# Substitutions at the interface of an antibody Fv with a glucitol/sorbitol IIA component

The starting design was an antibody Fv that sat against its target, the PTS family glucitol/sorbitol porter component IIA from Lactobacillus, mainly through CDR-H3 and the light-chain loops. All structures and binding effects described here were computed, and none was measured.

Target sequence: MKWKAKILEVGKQAIDPRENIIIMFGNNATDELMNVSVIQEFDKDNSLDNFIFEKGDQVKINDHLYKALGAGRLVADDMKEMGHVTLVFIDQVPEQLMKNAIYLQKSDEETIPNFKVNDEIEYIHGEELN

Starting design: VH: QVQLVQSGAEVKKPGASVKVSCKASGYTFTDYYIHWVRQAPGQGLEWMGNIDLKSGKTNYAEKFKNRVTMTRDTSISTAYMELSRLRSDDTAVYYCARSYGTTRFDYWGQGTLVTVSS VL: DIVMTQSPLSLPVTPGEPASISCRSSQNLDKFLAVLLIEWYLQKPGQSPQLLIYKLFVRASGVPDRFSGSGSGTDFTLKISRVEAEDVGVYYCFQGLTKNKTFGQGTKVEIK

Predicted structure:
Amino acid sequence: MKWKAKILEVGKQAIDPRENIIIMFGNNATDELMNVSVIQEFDKDNSLDNFIFEKGDQVKINDHLYKALGAGRLVADDMKEMGHVTLVFIDQVPEQLMKNAIYLQKSDEETIPNFKVNDEIEYIHGEELN
Amino acid sequence: QVQLVQSGAEVKKPGASVKVSCKASGYTFTDYYIHWVRQAPGQGLEWMGNIDLKSGKTNYAEKFKNRVTMTRDTSISTAYMELSRLRSDDTAVYYCARSYGTTRFDYWGQGTLVTVSS
Amino acid sequence: DIVMTQSPLSLPVTPGEPASISCRSSQNLDKFLAVLLIEWYLQKPGQSPQLLIYKLFVRASGVPDRFSGSGSGTDFTLKISRVEAEDVGVYYCFQGLTKNKTFGQGTKVEIK
Repeated sequence: MKWKAKILEVGKQAIDPRENIIIMFGNNATDELMNVSVIQEFDKDNSLDNFIFEKGDQVKINDHLYKALGAGRLVADDMKEMGHVTLVFIDQVPEQLMKNAIYLQKSDEETIPNFKVNDEIEYIHGEELN
Repeated sequence: QVQLVQSGAEVKKPGASVKVSCKASGYTFTDYYIHWVRQAPGQGLEWMGNIDLKSGKTNYAEKFKNRVTMTRDTSISTAYMELSRLRSDDTAVYYCARSYGTTRFDYWGQGTLVTVSS
Repeated sequence: DIVMTQSPLSLPVTPGEPASISCRSSQNLDKFLAVLLIEWYLQKPGQSPQLLIYKLFVRASGVPDRFSGSGSGTDFTLKISRVEAEDVGVYYCFQGLTKNKTFGQGTKVEIK
């Protein structure tokens, strides 16, 4: 199953290449949330009602595919309600997960995504792994 | 080298107004916000409000919104905070601080002592 | 408005020891979810405040790795793994989530 979104806005403080986190948020974020978030809008064809994401799933950002090392227990609900997830780019997952985070595999030598308006992100559960 | 240089100390009587200036240098002034934060003697930090230096749009803490005015003059890279109807409990050091967005105060002015005494 | 409540208000330390400062919000910040717009500031004696931590756990430029932030819900913590003499001052937590931004009341860290 896949859920595809287009990037509508990138907050002034959303991305710093020296950091390892990016906050994704839906189109109804407050000004304060938008300032620190990348605003995503999902295709109308894909209902978020069935959104599910877990370890081993994948996130595709433009042409780069990231393997999920873990996902917090509130990710599915937050995505359904607000289009929200925190992306954490790391080599090894911590023992305790942030409730609203997806942990994506990235080596220290790679840079985090530099989202631009009209970029695409896909959340992929299941079959792409096979 | 980013700098925020504030105007000098002021002594005021209750009921008066004070206008504190904050002159910025070393960066593109209009790309940033200026926030005003005060600290009463022996007390903690209190956020008063901010101004978007490009648009001039302001956002004031509810406590101050009827008494504070924040402005800027982009031609001299200077922000201003004016507080009216001063009371003795307005005695504080007033700081300006910049941020690129609405948070993260990465550079601060030196502070301006305003003393309100009868 | 969100009230930020720090404890302890005074924290005497011996250099080389760990230190921990708590900050509690008046509202559960999990329900704002993306927003751990929790920041920490240090005001050294006689100085203006300086940014230490933003986004709950991200160190500002030039901040040593002995400083770390964490938390969820209503409870947030700044830890110093090994206190140094230069770490004395007043530490403030801060929330930038709402339009009316607020600081905690401060925690004074001083050498015993």

Numbering is sequential along each chain, and binder residues are marked heavy or light. Heavy Asp31, Tyr100, Thr103 and Arg104 hydrogen-bonded to the target loop at Lys12 and Gln13, while light Tyr54 and Lys55 met target Glu19. CDR-L1 lay across target Leu33, Val36 and His84, and light Lys101 formed a salt bridge with target Glu32.

## 1. Heavy Arg104 to Ile and light Ala34 to Gly

For the binder carrying heavy Arg104 to Ile and light Ala34 to Gly, predicted association was favored over that of the starting design. Heavy Arg104 had bonded to the target Gln13 backbone and paired with Glu19, whereas isoleucine only grazed Gln13. Light Gly34 gave up alanine's packing and backbone hydrogen bond with target His84. Although light Lys55 gained packing against target Glu19, the contacts were mostly losses and did not explain the improvement. This variant became the incumbent, the best design so far and the basis for further substitutions.

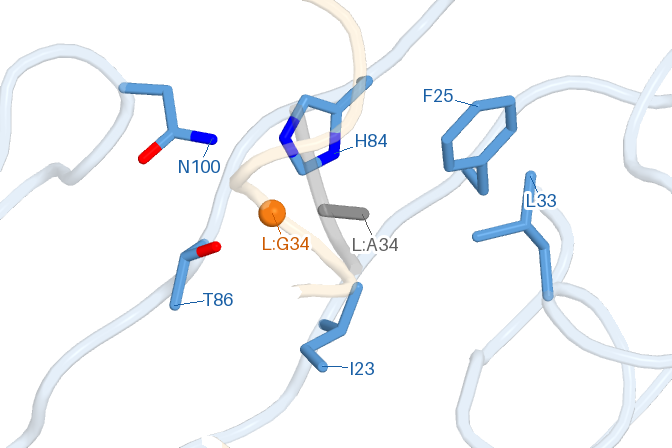
Light Ala34 to Gly, with the old residue in gray, the new in orange, and target residues including Phe25, His84 and Asn100 in blue. Each close-up shows one of several predicted models, with close polar atoms joined by dashes; the text goes by what most predictions agree on, which may be fewer bonds.

## 2. Heavy Asp31 to Phe with light Leu33 to Phe, Val35 to Thr and Phe57 to Leu

The predicted consequence of these four substitutions was stronger binding. Light Leu33 had only skimmed the target, but phenylalanine lay against target Phe25, Asp78, Glu81, Met82 and His84, plausibly covering a partly hydrophobic patch. Light Thr35 came just within reach of target Asn100, and light Leu57 kept target Met98 while releasing Ile21. Heavy Phe31 retained the backbone bond to target Lys12. All four were carried forward, although this step could not apportion the gain.

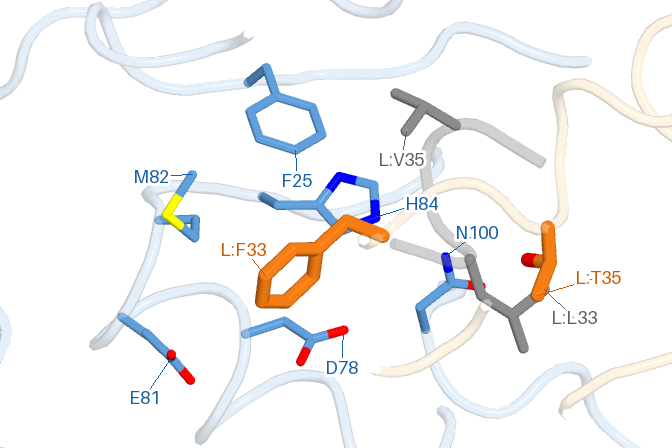
Light Leu33 to Phe and Val35 to Thr near target Phe25, Met82 and His84, with the old binder laid onto the new pose.

## 3. Heavy Tyr100 to Glu and Ile104 to Arg

Following heavy Tyr100 to Glu and Ile104 to Arg, the modelled complex showed severely impaired binding. Glutamate still touched target Gln13 but lost tyrosine's packing and backbone bond at Lys12. Arginine formed salt bridges with target Asp16 and Glu19, yet also approached the positive Arg18. Either the lost grip or the repulsion may have outweighed the new pairings, and the incumbent stood.

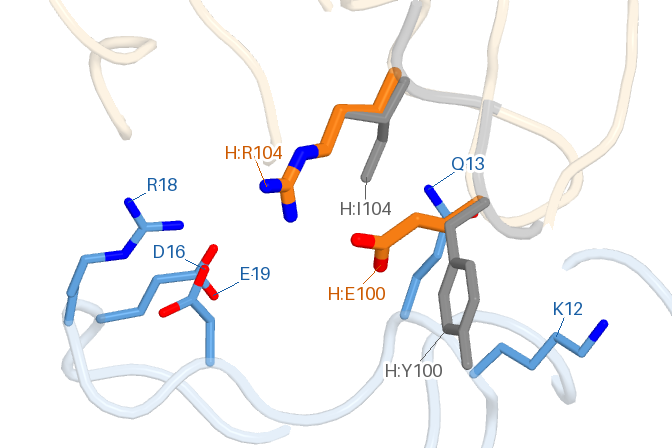
Heavy Tyr100 to Glu and Ile104 to Arg beside target Lys12, Gln13, Asp16, Arg18 and Glu19.

## 4. Light Leu57 to Phe

The variant reverting light Leu57 to Phe was predicted to bind worse than the incumbent. The ring regained target Ile21 alongside Met98, and light Lys99 acquired a salt bridge with target Asp31. These added contacts did not account for the decline. Leucine was kept as the apparently better fit.

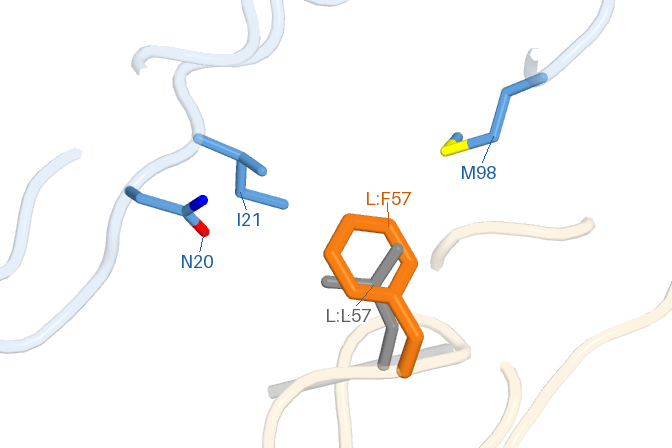
Light Leu57 to Phe beside target Asn20, Ile21 and Met98.

## 5. Heavy Thr102 to Gly

In the heavy Thr102 to Gly variant, the computed interaction was greatly weakened. Threonine had made only glancing contact with target Gln13, Glu32 and Asn35, yet its removal cost the backbone bonds from heavy Phe31 and Tyr100 to target Lys12 and from heavy Thr103 to target Gln13. The branched side chain probably maintained a loop shape that flexible glycine could not, and it was retained.

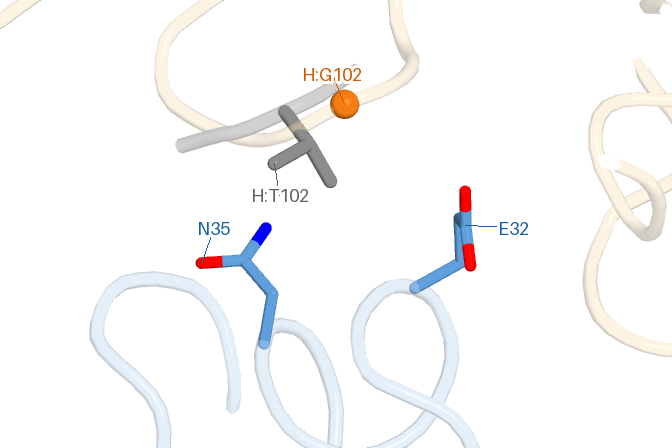
Heavy Thr102 to Gly near target Glu32 and Asn35.

## 6. Light Gly34 to Arg

The net result of light Gly34 to Arg was improved predicted binding. Glycine had scarcely reached target Leu33, whereas arginine formed salt bridges with target Asp78 and Glu81. These acids lie about a helical turn apart, a spacing that suits a long side chain with a broad positive tip. Nearby packing also changed, as light Phe32 gained target Leu33 and light Phe33 left target Met82. The variant became the incumbent.

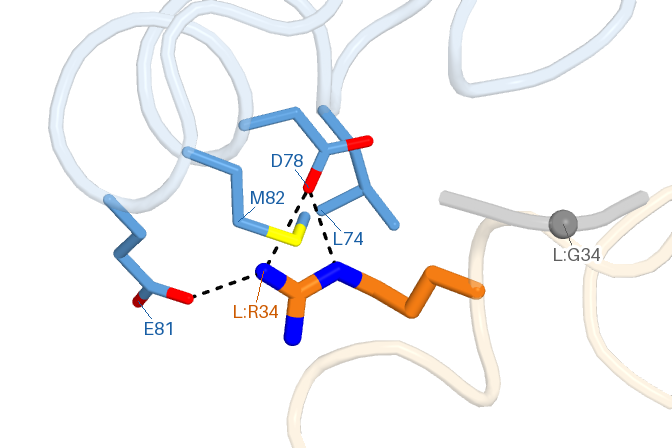
Light Gly34 to Arg near target Leu74, Asp78, Glu81 and Met82, with the old binder laid onto the new pose.

## 7. Heavy Tyr100 to Thr

For the binder carrying heavy Tyr100 to Thr, predicted association was strongly disfavored relative to the incumbent. Threonine hydrogen-bonded to target Gln13, but tyrosine's packing against Lys12 and Gln13 disappeared, as did the backbone bonds to Lys12 from this position and heavy Phe31. An aromatic ring can lie along the aliphatic stems of lysine and glutamine, support that a short polar residue probably could not supply. Tyrosine stayed.

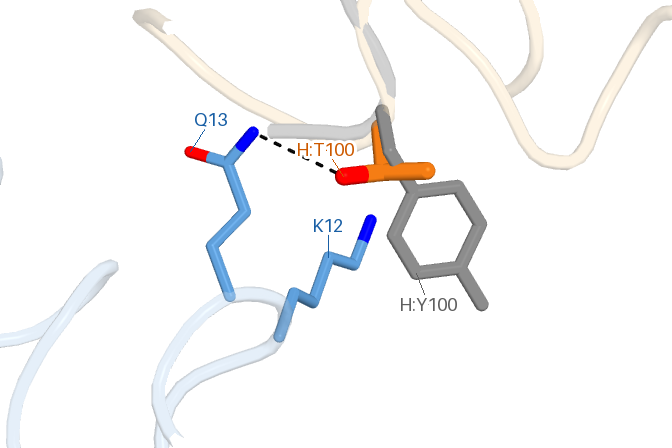
Heavy Tyr100 to Thr beside target Lys12 and Gln13.

## 8. Heavy Thr102 to Ile and Thr103 to Pro with light Phe32 to Ser and Arg34 to Lys

The computed consequence of these four substitutions was much weaker binding, and the variant could not be placed reliably on the target. In the incumbent, the heavy threonines had bonded to target Gln13 and Asn35, light Phe32 had rested on target Phe25, Leu33 and Met82, and light Arg34 had held the acidic pair. With both regions altered together, no single cause could be assigned, and the set was discarded.

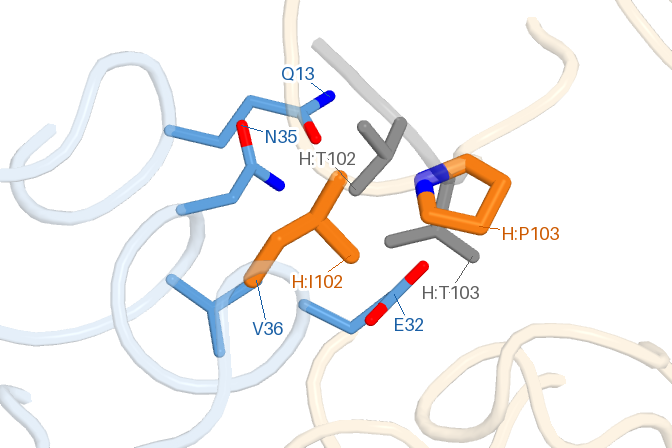
Heavy Thr102 to Ile and Thr103 to Pro near target Gln13, Glu32, Asn35 and Val36, with the variant laid onto the earlier pose.

## 9. Heavy Gly101 to Arg and light Phe32 to Ser

Following heavy Gly101 to Arg and light Phe32 to Ser, the complex showed sharply impaired predicted binding. Glycine had brushed target Lys12, Gln13 and Asn35. Arginine settled against Asn35 in a shifted pose that lacked the backbone bonds to Lys12. Serine made no lasting contact in place of phenylalanine's hydrophobic packing. Either change could have been responsible, and neither was kept.

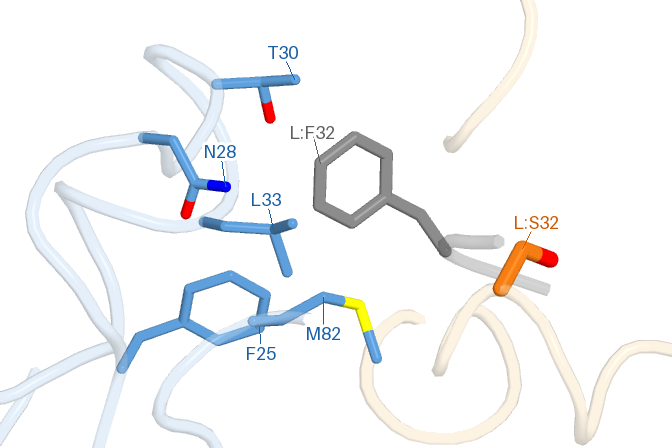
Light Phe32 to Ser near target Phe25, Leu33 and Met82.

## 10. Light Thr35 to Asn and Tyr54 to Arg

The variant with light Thr35 to Asn and Tyr54 to Arg was predicted to bind far worse. Asparagine hydrogen-bonded to target His84 but lost threonine's packing against Phe25 and Met82. Arginine replaced tyrosine's hydrogen bond to target Glu19 with salt bridges to Asp16 and Glu19, close to the like charge of Arg18. New polar contacts apparently did not repay lost packing or repulsion, and the incumbent remained.

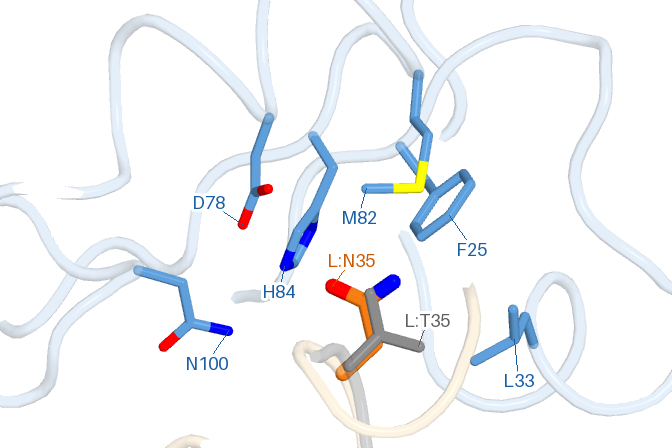
Light Thr35 to Asn among target Phe25, Met82 and His84.

## 11. Heavy Thr103 to Pro

In the heavy Thr103 to Pro variant, the predicted interaction was greatly weakened, and no dependable pose emerged. Threonine had bonded to target Gln13 through its backbone. Proline lacks an amide hydrogen and restricts backbone geometry, either of which could have disrupted the loop. The substitution was rejected, and it may alone have been enough to cause the loss in step 8.

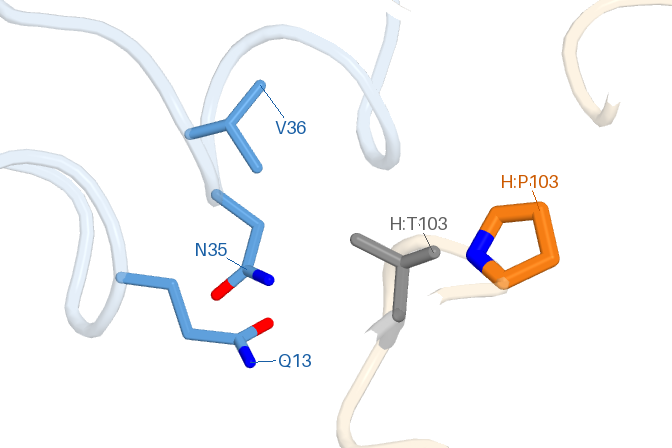
Heavy Thr103 to Pro near target Gln13, Asn35 and Val36.

## 12. Heavy Asn59 to Ser

On balance, heavy Asn59 to Ser left predicted binding essentially unaffected. This CDR-H2 asparagine had only grazed target Glu32, and serine made no persistent contact, so there was probably little to lose. The incumbent was retained.

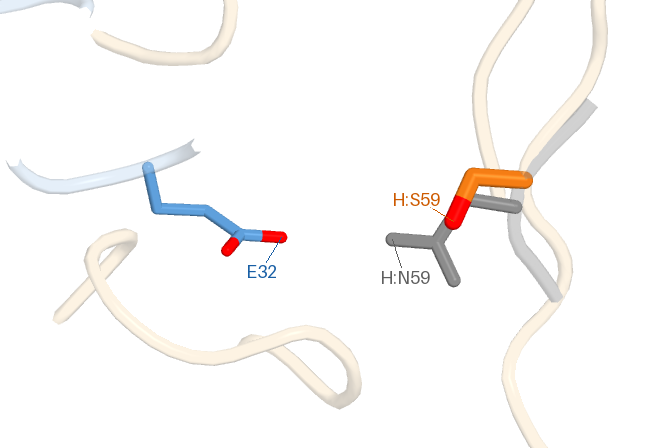
Heavy Asn59 to Ser near target Glu32.

## 13. Heavy Asn59 to Lys with light Lys31 to Met, Arg34 to His and Leu56 to Trp

For the binder carrying these four substitutions, predicted association was on par with the incumbent. Heavy Lys59 paired with target Glu32, and light Trp56 spread over target Ile21, Ile23, Thr86 and Met98, where leucine had hardly touched. Light Met31 lost lysine's contact with target Met82. Light His34 exchanged the salt bridges for a hydrogen bond to target Asp78 and packing against Leu74, Asp78 and Met82. Gains and losses may have cancelled, and the set was not adopted.

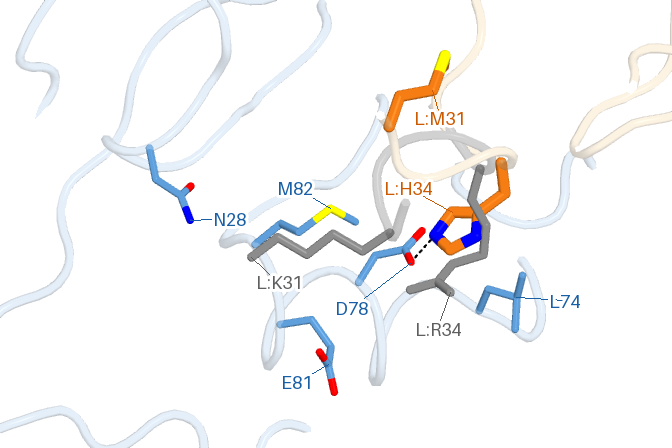
Light Arg34 to His and Lys31 to Met near target Leu74, Asp78, Glu81 and Met82.

## 14. Heavy Tyr100 to Glu and Ile104 to Arg

The predicted consequence of heavy Tyr100 to Glu and Ile104 to Arg, now made alongside light Arg34, was again much weaker binding. This time the pose was too uncertain for new contacts to be read. Given step 7, removal of the ring from target Lys12 and Gln13 was a likely contributor. The incumbent stood.

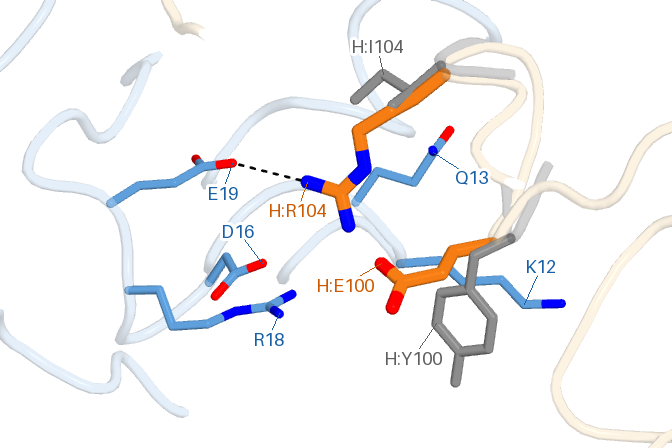
Heavy Tyr100 to Glu and Ile104 to Arg with target Lys12, Gln13, Asp16, Arg18 and Glu19.

## 15. Light Leu97 to Lys

Following light Leu97 to Lys, the modelled complex showed severely impaired binding. This CDR-L3 leucine had rested against target Val36, whereas lysine only brushed Thr30 and Glu32 and formed no salt bridge. A hydrophobic contact had apparently been traded for an unpaired charge, and leucine was kept.

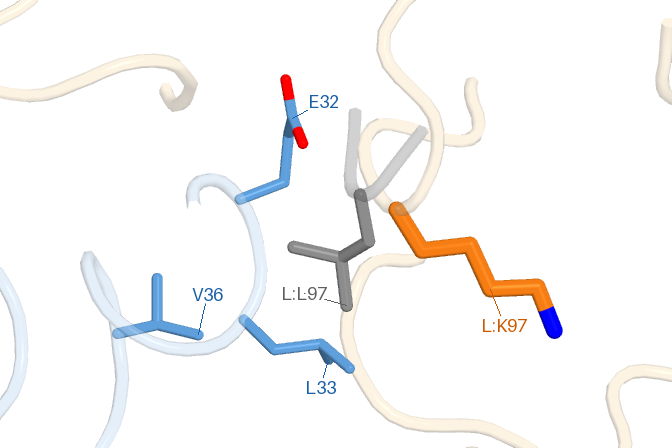
Light Leu97 to Lys near target Glu32, Leu33 and Val36.

## 16. Heavy Gly101 to Arg

The variant with heavy Gly101 to Arg alone was predicted to bind far worse. As in step 9, arginine lay against target Asn35, the pose moved, and heavy Phe31 and Tyr100 lost their backbone bonds to target Lys12. The site probably had no room for a large side chain, and glycine stayed. Since this substitution sufficed for a large loss, the separate cost of light Phe32 to Ser remained unknown.

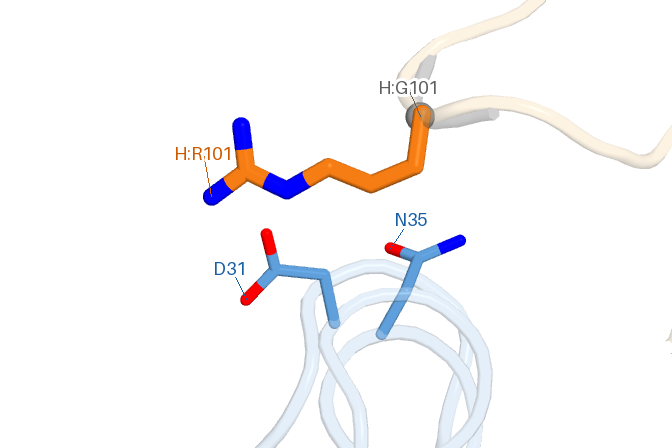
Heavy Gly101 to Arg near target Asp31 and Asn35, with the old binder laid onto the new pose.

## 17. Light Arg34 to Ser, Thr35 to Ile, Leu37 to Tyr and Leu97 to Phe

The net result of these four substitutions was far poorer predicted binding, with no trustworthy placement on the target. Serine could not reproduce arginine's salt bridges with target Asp78 and Glu81. The other changes enlarged residues already in contact with target Ile23, Phe25, Val36, Met82 and His84, and may have crowded them. These effects could not be separated, and the set was discarded.

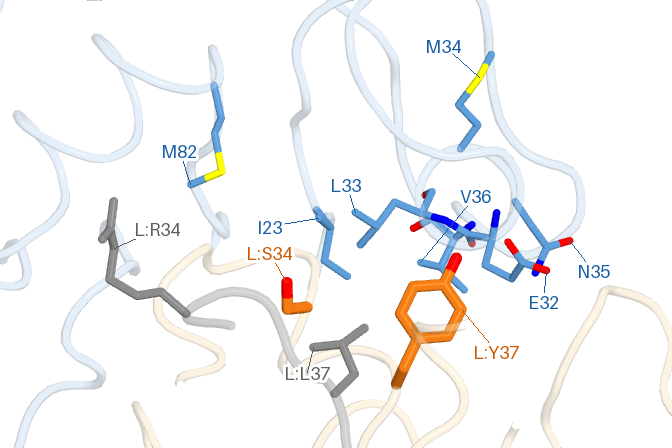
Light Leu37 to Tyr and Arg34 to Ser near target Ile23, Leu33, Val36 and Met82, with the variant laid onto the earlier pose.

## The final design and what the predictions favored

The best design was the incumbent from step 6, which had a confidently modelled interface and was predicted to bind far better than the start. It carried heavy Asp31 to Phe and Arg104 to Ile, with light Leu33 to Phe, Ala34 to Arg, Val35 to Thr and Phe57 to Leu.

Final design: VH: QVQLVQSGAEVKKPGASVKVSCKASGYTFTFYYIHWVRQAPGQGLEWMGNIDLKSGKTNYAEKFKNRVTMTRDTSISTAYMELSRLRSDDTAVYYCARSYGTTIFDYWGQGTLVTVSS VL: DIVMTQSPLSLPVTPGEPASISCRSSQNLDKFFRTLLIEWYLQKPGQSPQLLIYKLLVRASGVPDRFSGSGSGTDFTLKISRVEAEDVGVYYCFQGLTKNKTFGQGTKVEIK

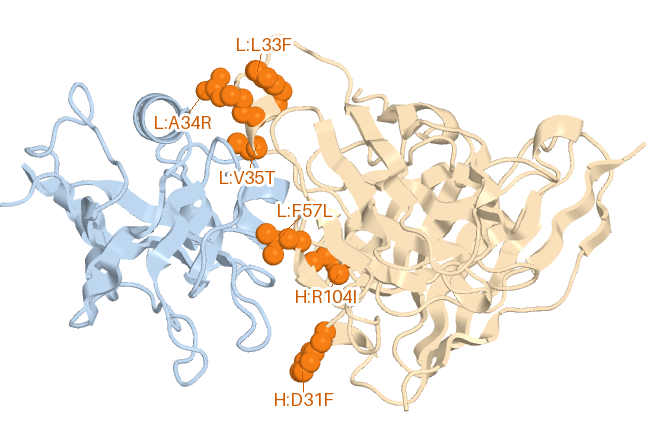
The final complex, with the target in pale blue, the binder in pale orange, and side chains that differ from the start as orange spheres.

The predictions favored a CDR-H3 shaped to make backbone hydrogen bonds with target Lys12, Gln13 and Asn35. This meant an aromatic heavy Tyr100, a minimal heavy Gly101, and threonines at heavy 102 and 103. Removing the ring, placing arginine at heavy 101, or introducing glycine at heavy 102 or proline at heavy 103 was each strongly disfavored.

On the light chain, they favored a long positive side chain at position 34, facing target Asp78 and Glu81, and leucines at 57 and 97, against target Met98 and Val36. Light Phe32, Thr35 and Leu37 covered the hydrophobic surface around target Ile23, Phe25 and Met82, while light Tyr54, Lys55 and Lys101 met target Glu19 and Glu32, although none of these was varied alone. The predictions argued against lysine at light 97, phenylalanine at light 57 and, less certainly, arginine near target Arg18. Extra salt bridges did not rescue variants that also gave up established packing or backbone bonds.